The binder covers a largely nonpolar surface of a DUF6968 domain-containing protein from Corynebacterium, where a strand, a helix and nearby loops come together. All structures and outcomes here are computed: plausible predictions, but untested by experiment.

Target sequence: MAFIETPVLQRVLQKLDGSSIEILVSAPVLEGQDWFTNWSIKGLEDGDVNLSSGGIDSMQSMMFALSAIGDRIAAEQQELLFMGSESLQLLRTAPPIEPDLWSASVQAPTA

Starting minibinder, 66 residues: SPELYQLLGIYLVRPKDGDDKLVLFQENEKGDKIATVLSSMTQELKRVSYEEGKEIVENSKILNKN

Predicted starting complex, target first:
């Protein structure tokens, strides 16, 4: 049984050899007092990543998951493409300016 | 299996009236576009039309600037 059974988001990245990295994200779910968003990255050199990101509400858990994915992909040592572009357009955890805020950035699609 | 849509854009927005929303713009391989909206108040993740997603963003303060 796959770690992400019912994904709500997908992203496919291409390695230079033509093979793919697949990112999947599930809907946030409430578990106890916290919300969790499961996510996976398949096709990495060191094997798949299957993790859950928690938050105080569904929005925080989703934003944290998306930022964690971006951070993990940025640590990847190989060149990756999204729809043929080196601009992957993934969220990243930004350096904190305000300790209680999550910040994220999305590069605009190339024109 | 459910139809999968590639994530194109992520907007965290604050509408003039209502709760903060996360708006996710997506596209499938055929070029069909949708939006997915997560409401901070209802905690609900709901697919909507691409045009509805655009209207939500256009009528809101964008909180995640690049």

Each mutant is compared with the parent, the best design so far. Swaps are always in the binder, and target residues are marked as such.

I need a binder at least as good as the parent. Does Gln6Trp with Lys21Phe and Ser40Val clear that bar? Gln6 meets target Arg11 and hydrogen-bonds to target Val12's backbone; Ser40 rests on target Met59, which Lys21 grazes.

Prediction: No, it falls short, with no reliable pose. Losing glutamine's hydrogen-bonding amide may contribute.

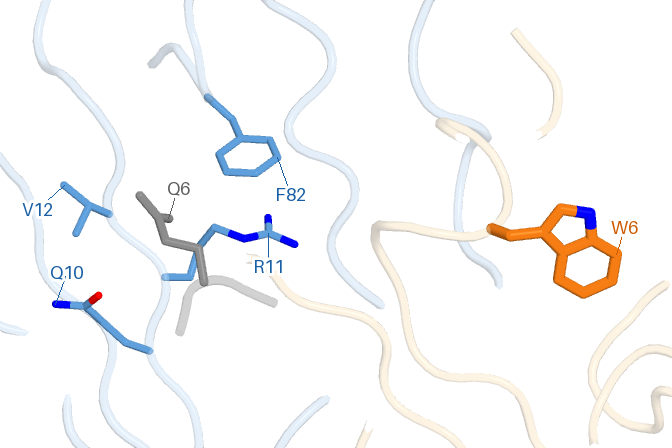
Gln6Trp overlaid on the parent's pose near target Arg11 and Val12, with the old side chain gray, the new orange and target residues blue. Only one of the repeated predictions is pictured each time, with dashes for its possible hydrogen bonds; the description keeps to bonds found in a majority of the models.

What happens to binding with Ile10Phe and Gln26Tyr? Ile10 contacts target Leu91, while Gln26 touches target Leu9 and hydrogen-bonds to target Val8's backbone.

Prediction: It weakens. The binder's placement is uncertain; either ring might crowd its strand's contacts.

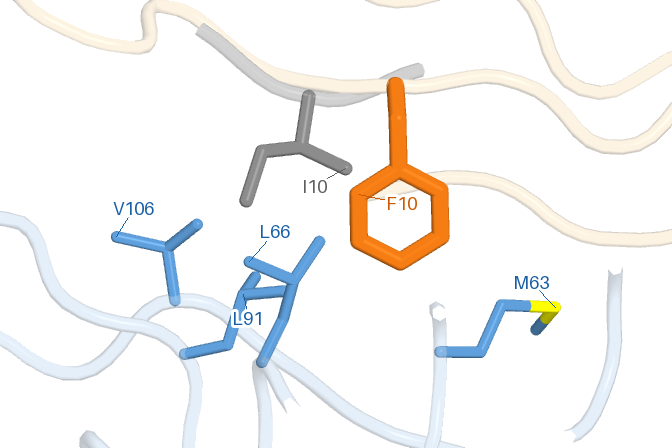
Ile10Phe beside target Leu66, Leu91 and Val106.

True or false: with Leu22Arg, Leu24Ile and Leu45Met, the binder no longer binds as well as the parent? These strand leucines touch target Met62 and Met63, target Leu9, and target Val8 and Ala27, respectively.

Prediction: True, it binds less well. No dependable pose emerges, but a charge among methionines is a plausible liability.

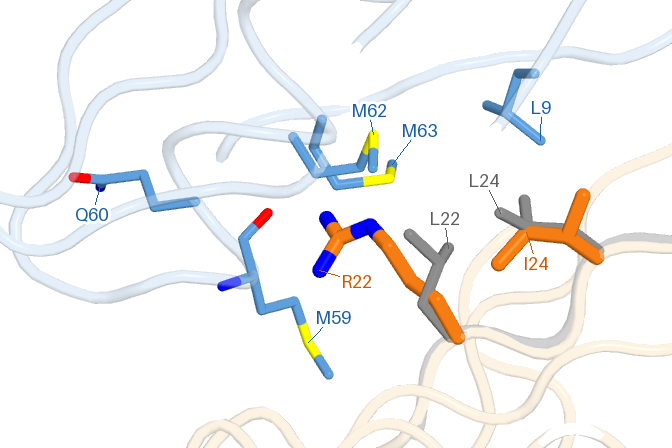
Leu22Arg and Leu24Ile overlaid on the parent's pose near target Leu9, Met62 and Met63.

If Leu8Val, Leu38His and Leu45Gln went in, would the complex be more or less stable? Leu8 skims target Phe82 and its surroundings, Leu38 covers target Ser58 and Met59, and Leu45 meets target Val8 and Ala27.

Prediction: Less stable. The geometry is unresolved, though polar replacements probably suit these mostly greasy contacts poorly.

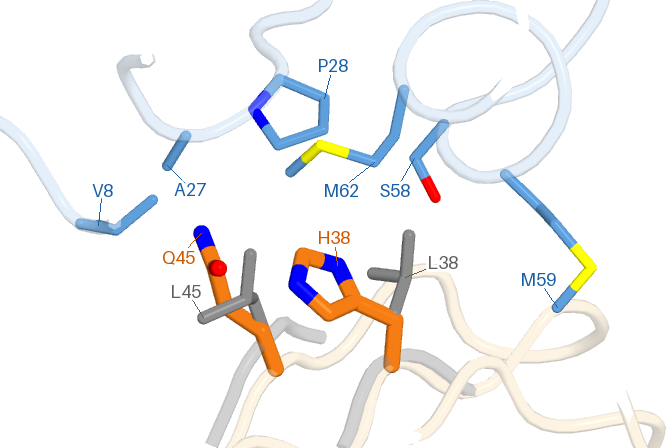
Leu45Gln and Leu38His overlaid on the parent's pose near target Val8, Ala27 and Met59.

Would Gly9Ser with Leu24Phe be preferred over the parent? Gly9 has no steady contact; Leu24, on the second strand, touches target Leu9.

Prediction: Yes, it binds far better and becomes the parent. Phe24 keeps target Leu9 and reaches target Met62 and Leu66, while Ser9 brushes target Gln107. The ring probably fills space between the target's strand and helix, although the swaps were made together.

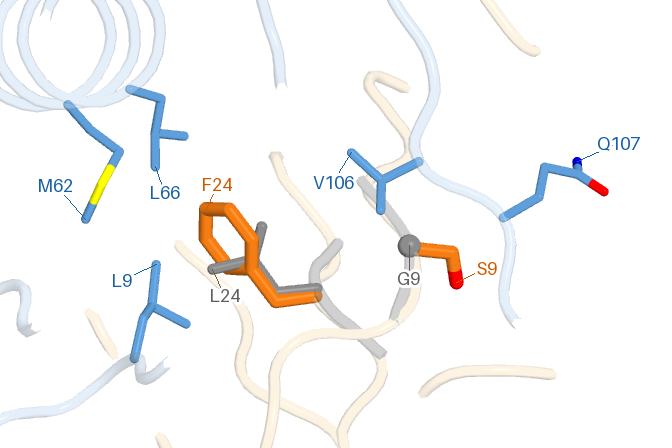
Leu24Phe and Gly9Ser with target Leu9, Met62, Leu66 and Gln107.

Could you tell me whether Leu12Phe with Leu38Tyr binds more tightly or more loosely? Leu12 grazes target Met59; Leu38 now lies against target Ser58, Met59 and Met62.

Prediction: Far more loosely, without a trustworthy pose. There may be too little room for these rings against the helix.

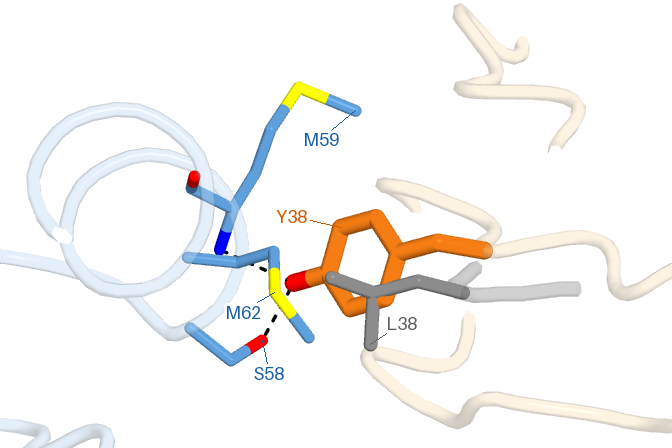
Leu38Tyr facing target Ser58, Met59 and Met62.

Does Ser9Trp with Asp20Met at least match the parent? Ser9 lightly touches target Gln107, and loop residue Asp20 just reaches target Met59.

Prediction: No, it binds less well. Trp9 only skims target Gln89, Met20 stays marginal at target Met59, and binder Leu45 loses target Ala27. The added nonpolar bulk apparently finds little to cover.

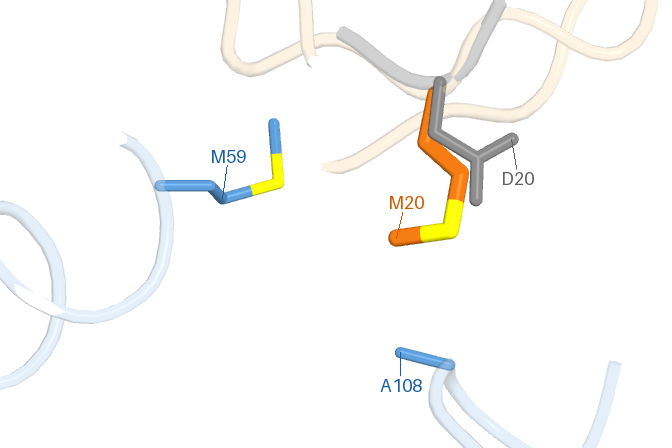
Asp20Met near target Met59 and Ala108.

How does binding respond to Gln26Ile and Ser40Arg? Gln26 hydrogen-bonds to target Val8's backbone; Ser40, in a loop, now only brushes target Met59.

Prediction: It gets weaker. Ile26 meets target Leu9, Arg40 leans on target Met59, and binder Tyr5 gains a backbone bond with target Gln10. These gains may not repay the lost hydrogen bond, which isoleucine's side chain cannot make.

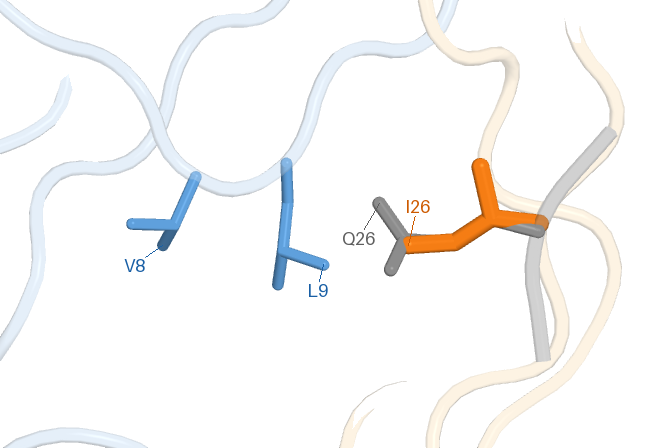
Gln26Ile beside target Val8 and Leu9.

True or false: Gln6His, Phe24Leu and Ser40Asn leave binding below the parent's? Gln6 hydrogen-bonds to target Val12, Phe24 spans target Leu9, Met62 and Leu66, and Ser40 grazes target Met59.

Prediction: True, far below. No reliable pose explains it, though losing the ring and altering the hydrogen-bonding group could both matter.

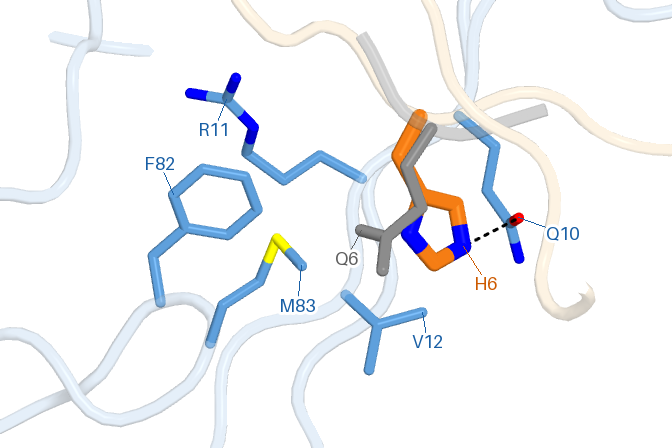
Gln6His near target Arg11, Val12 and Phe82.

Would Leu7Thr and Ser9Tyr make the complex more or less stable? Leu7 rests on target Leu9 while its backbone bonds to target Gln10 and Arg11; Ser9 skims target Gln107.

Prediction: Much less stable. Thr7 keeps the backbone bonds but loses target Leu9. Tyr9 reaches target Pro109, and other contacts form elsewhere, yet these seemingly cannot replace leucine's nonpolar packing.

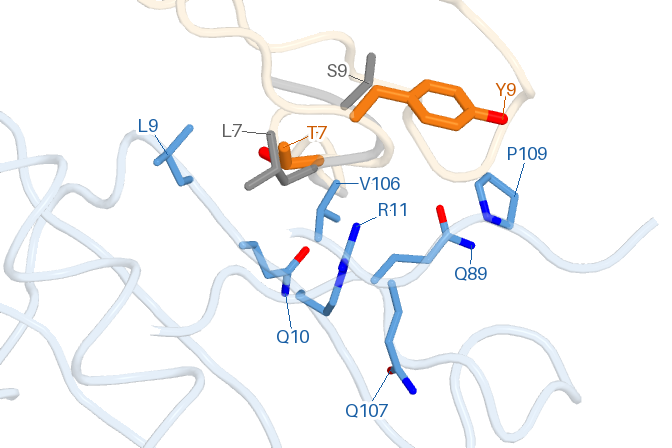
Leu7Thr and Ser9Tyr with target Leu9, Gln10, Arg11 and Pro109.

Is Tyr5Phe with Ile10Thr preferable to the parent? Both positions make light contact, Tyr5 with target Gln10 and Ile10 with target Leu66 and Val106.

Prediction: No, the parent binds far better. Phe5 still grazes target Gln10, but Thr10 has no steady contact and the binder shifts. A smaller, polar residue may undermine the first strand's seating.

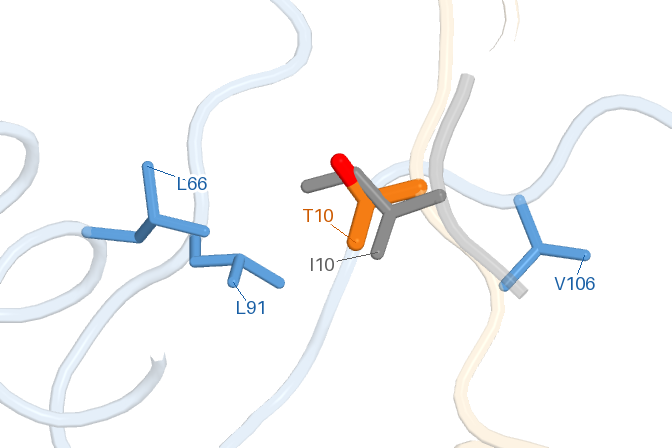
Ile10Thr near target Leu66, Leu91 and Val106.

Would you say Leu12Ile with Phe24Leu binds more tightly or more loosely? Leu12 brushes target Met59; Phe24 bridges target Leu9, Met62 and Leu66.

Prediction: Much more loosely. Leu24 retains only target Leu9, and binder Leu38 loses target Met62, although Ile12 meets target Met63 and binder Arg47 bonds to target Val8. This supports the inference that the ring's reach to the helix matters.

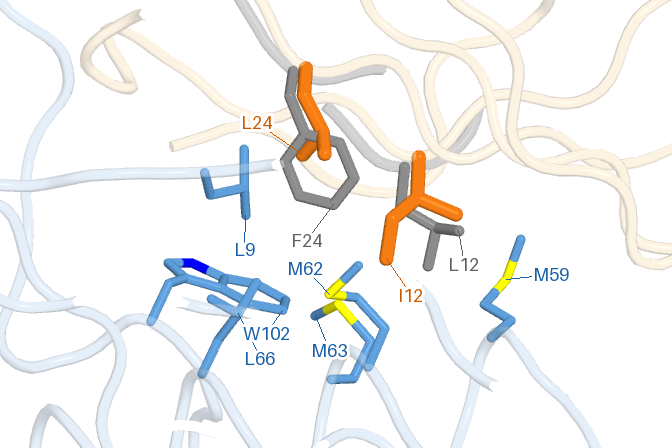
Phe24Leu and Leu12Ile with target Leu9, Met62, Met63 and Leu66.

I want to equal the parent or beat it. Does Leu38Lys with Gln43Tyr qualify? Leu38 covers target Ser58, Met59 and Met62; Gln43, on the fourth strand, touches target Trp35 and hydrogen-bonds with target Ser58.

Prediction: No, it falls far short, and its placement is uncertain. Lysine may bury a charge, and tyrosine is unlikely to reproduce glutamine's bonds.

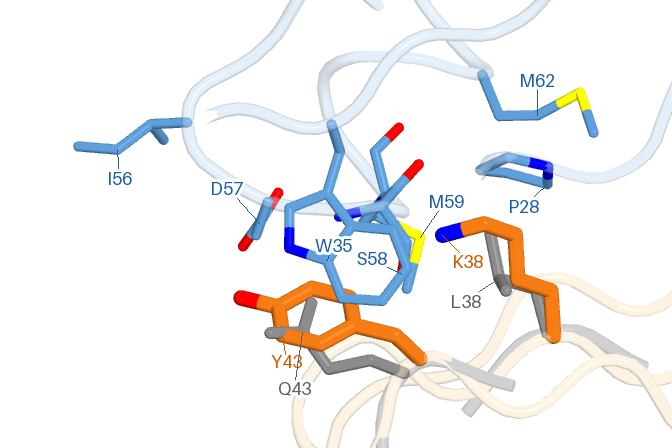
Leu38Lys and Gln43Tyr overlaid on the parent's pose near target Trp35, Ser58 and Met62.

What happens if we go with Tyr5Phe and Asn64Met? Tyr5 grazes target Gln10; Asn64, on the fifth strand, skims target Trp102 and Ala104.

Prediction: Binding improves, and both swaps enter the parent. Phe5's contact is unchanged, while Met64 lightly touches target Met63 and Leu91. Binder Leu8 gains target Phe82, and binder Asn66 meets target Leu91 and bonds to target Gln89, though Leu45 loses target Ala27. Methionine may help settle this strand on nonpolar surface.

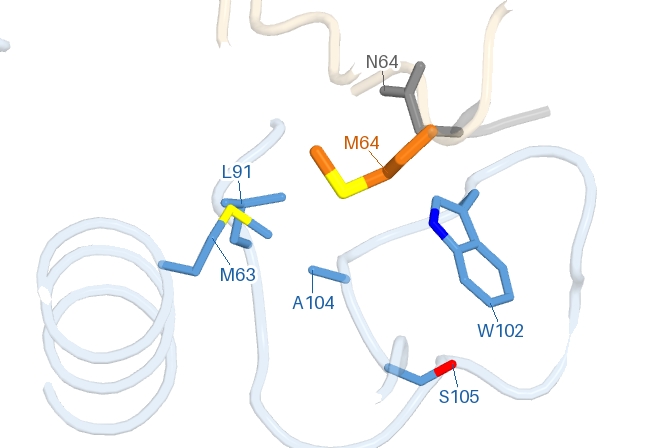
Asn64Met among target Met63, Leu91 and Trp102.

True or false: Leu4Trp with Met64Val binds less well than the parent? Loop residue Leu4 rests on target Gln10; Met64 brushes target Met63 and Leu91.

Prediction: True. Trp4 adds target Glu22 and Leu24, but Val64 merely grazes target Trp102. Despite gains elsewhere, binder Leu7 and Leu8 lose target Leu9 and Phe82, respectively. Valine may be too short, or tryptophan may disturb the first strand.

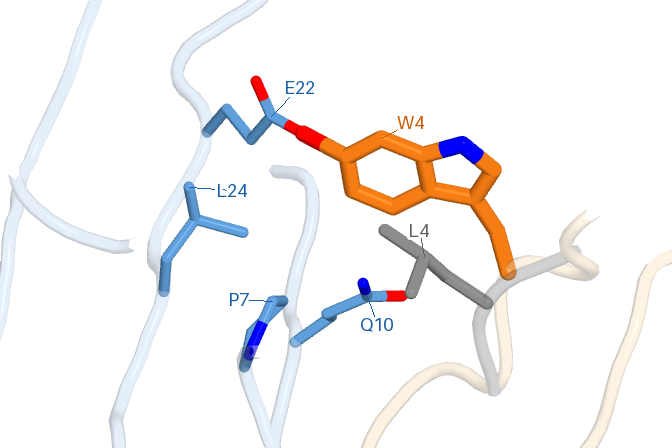
Leu4Trp beside target Gln10, Glu22 and Leu24.

With Leu4Ile, Leu45Ile and Asn66Gln, is the complex more or less stable? Leu4 touches target Gln10, Leu45 touches target Val8, and Asn66 meets target Leu91 and bonds to target Gln89's backbone.

Prediction: More stable, and all three swaps are kept. Ile4 holds the same contact, Ile45 adds target Ala27, and Gln66 gives up the bond but lies against target Leu90 and Leu91. Broader packing may explain the gain, though no swap is isolated.

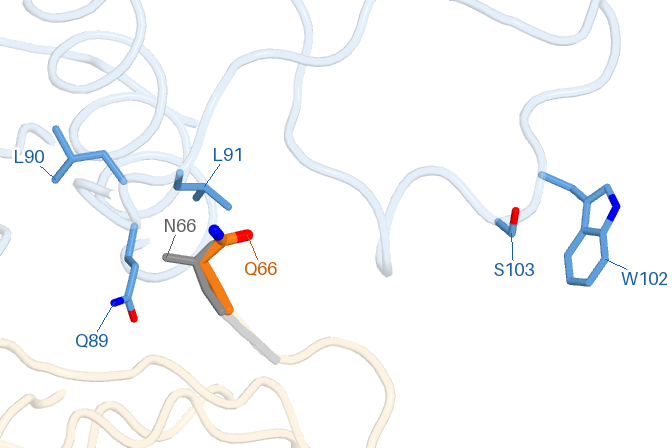
Asn66Gln beside target Gln89, Leu90 and Leu91.

That mutant is the best overall, predicted to bind far better than the start. It carries Leu4Ile, Tyr5Phe, Gly9Ser, Leu24Phe, Leu45Ile, Asn64Met and Asn66Gln.

Final sequence: SPEIFQLLSIYLVRPKDGDDKLVFFQENEKGDKIATVLSSMTQEIKRVSYEEGKEIVENSKILMKQ

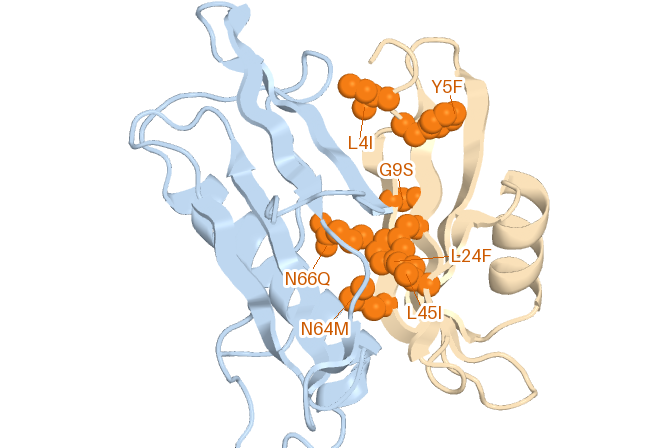
The whole final complex, with the target pale blue, the binder pale orange and side chains that differ from the start as orange spheres.

What does this target want from a binder?

The predictions favor a nonpolar center: Phe24 bridging target Leu9, Met62 and Leu66, Leu7 on target Leu9, and leucines at 12, 22 and 38 against the methionine-rich helix. Around it, they favor isoleucine at 10, Ile45 against target Val8 and Ala27, and the long side chains of Met64 and Gln66 near target Leu91. Hydrogen bonds come from Leu7's backbone and from glutamines at 6, 26 and 43, which engage target Val12, Val8 and Ser58, respectively.

Because swaps came in groups, the warnings are inferences: avoid charge at 22 or 38, rings at 10 or 38, threonine at 7 or 10, a smaller residue at 24, and replacing those three glutamines.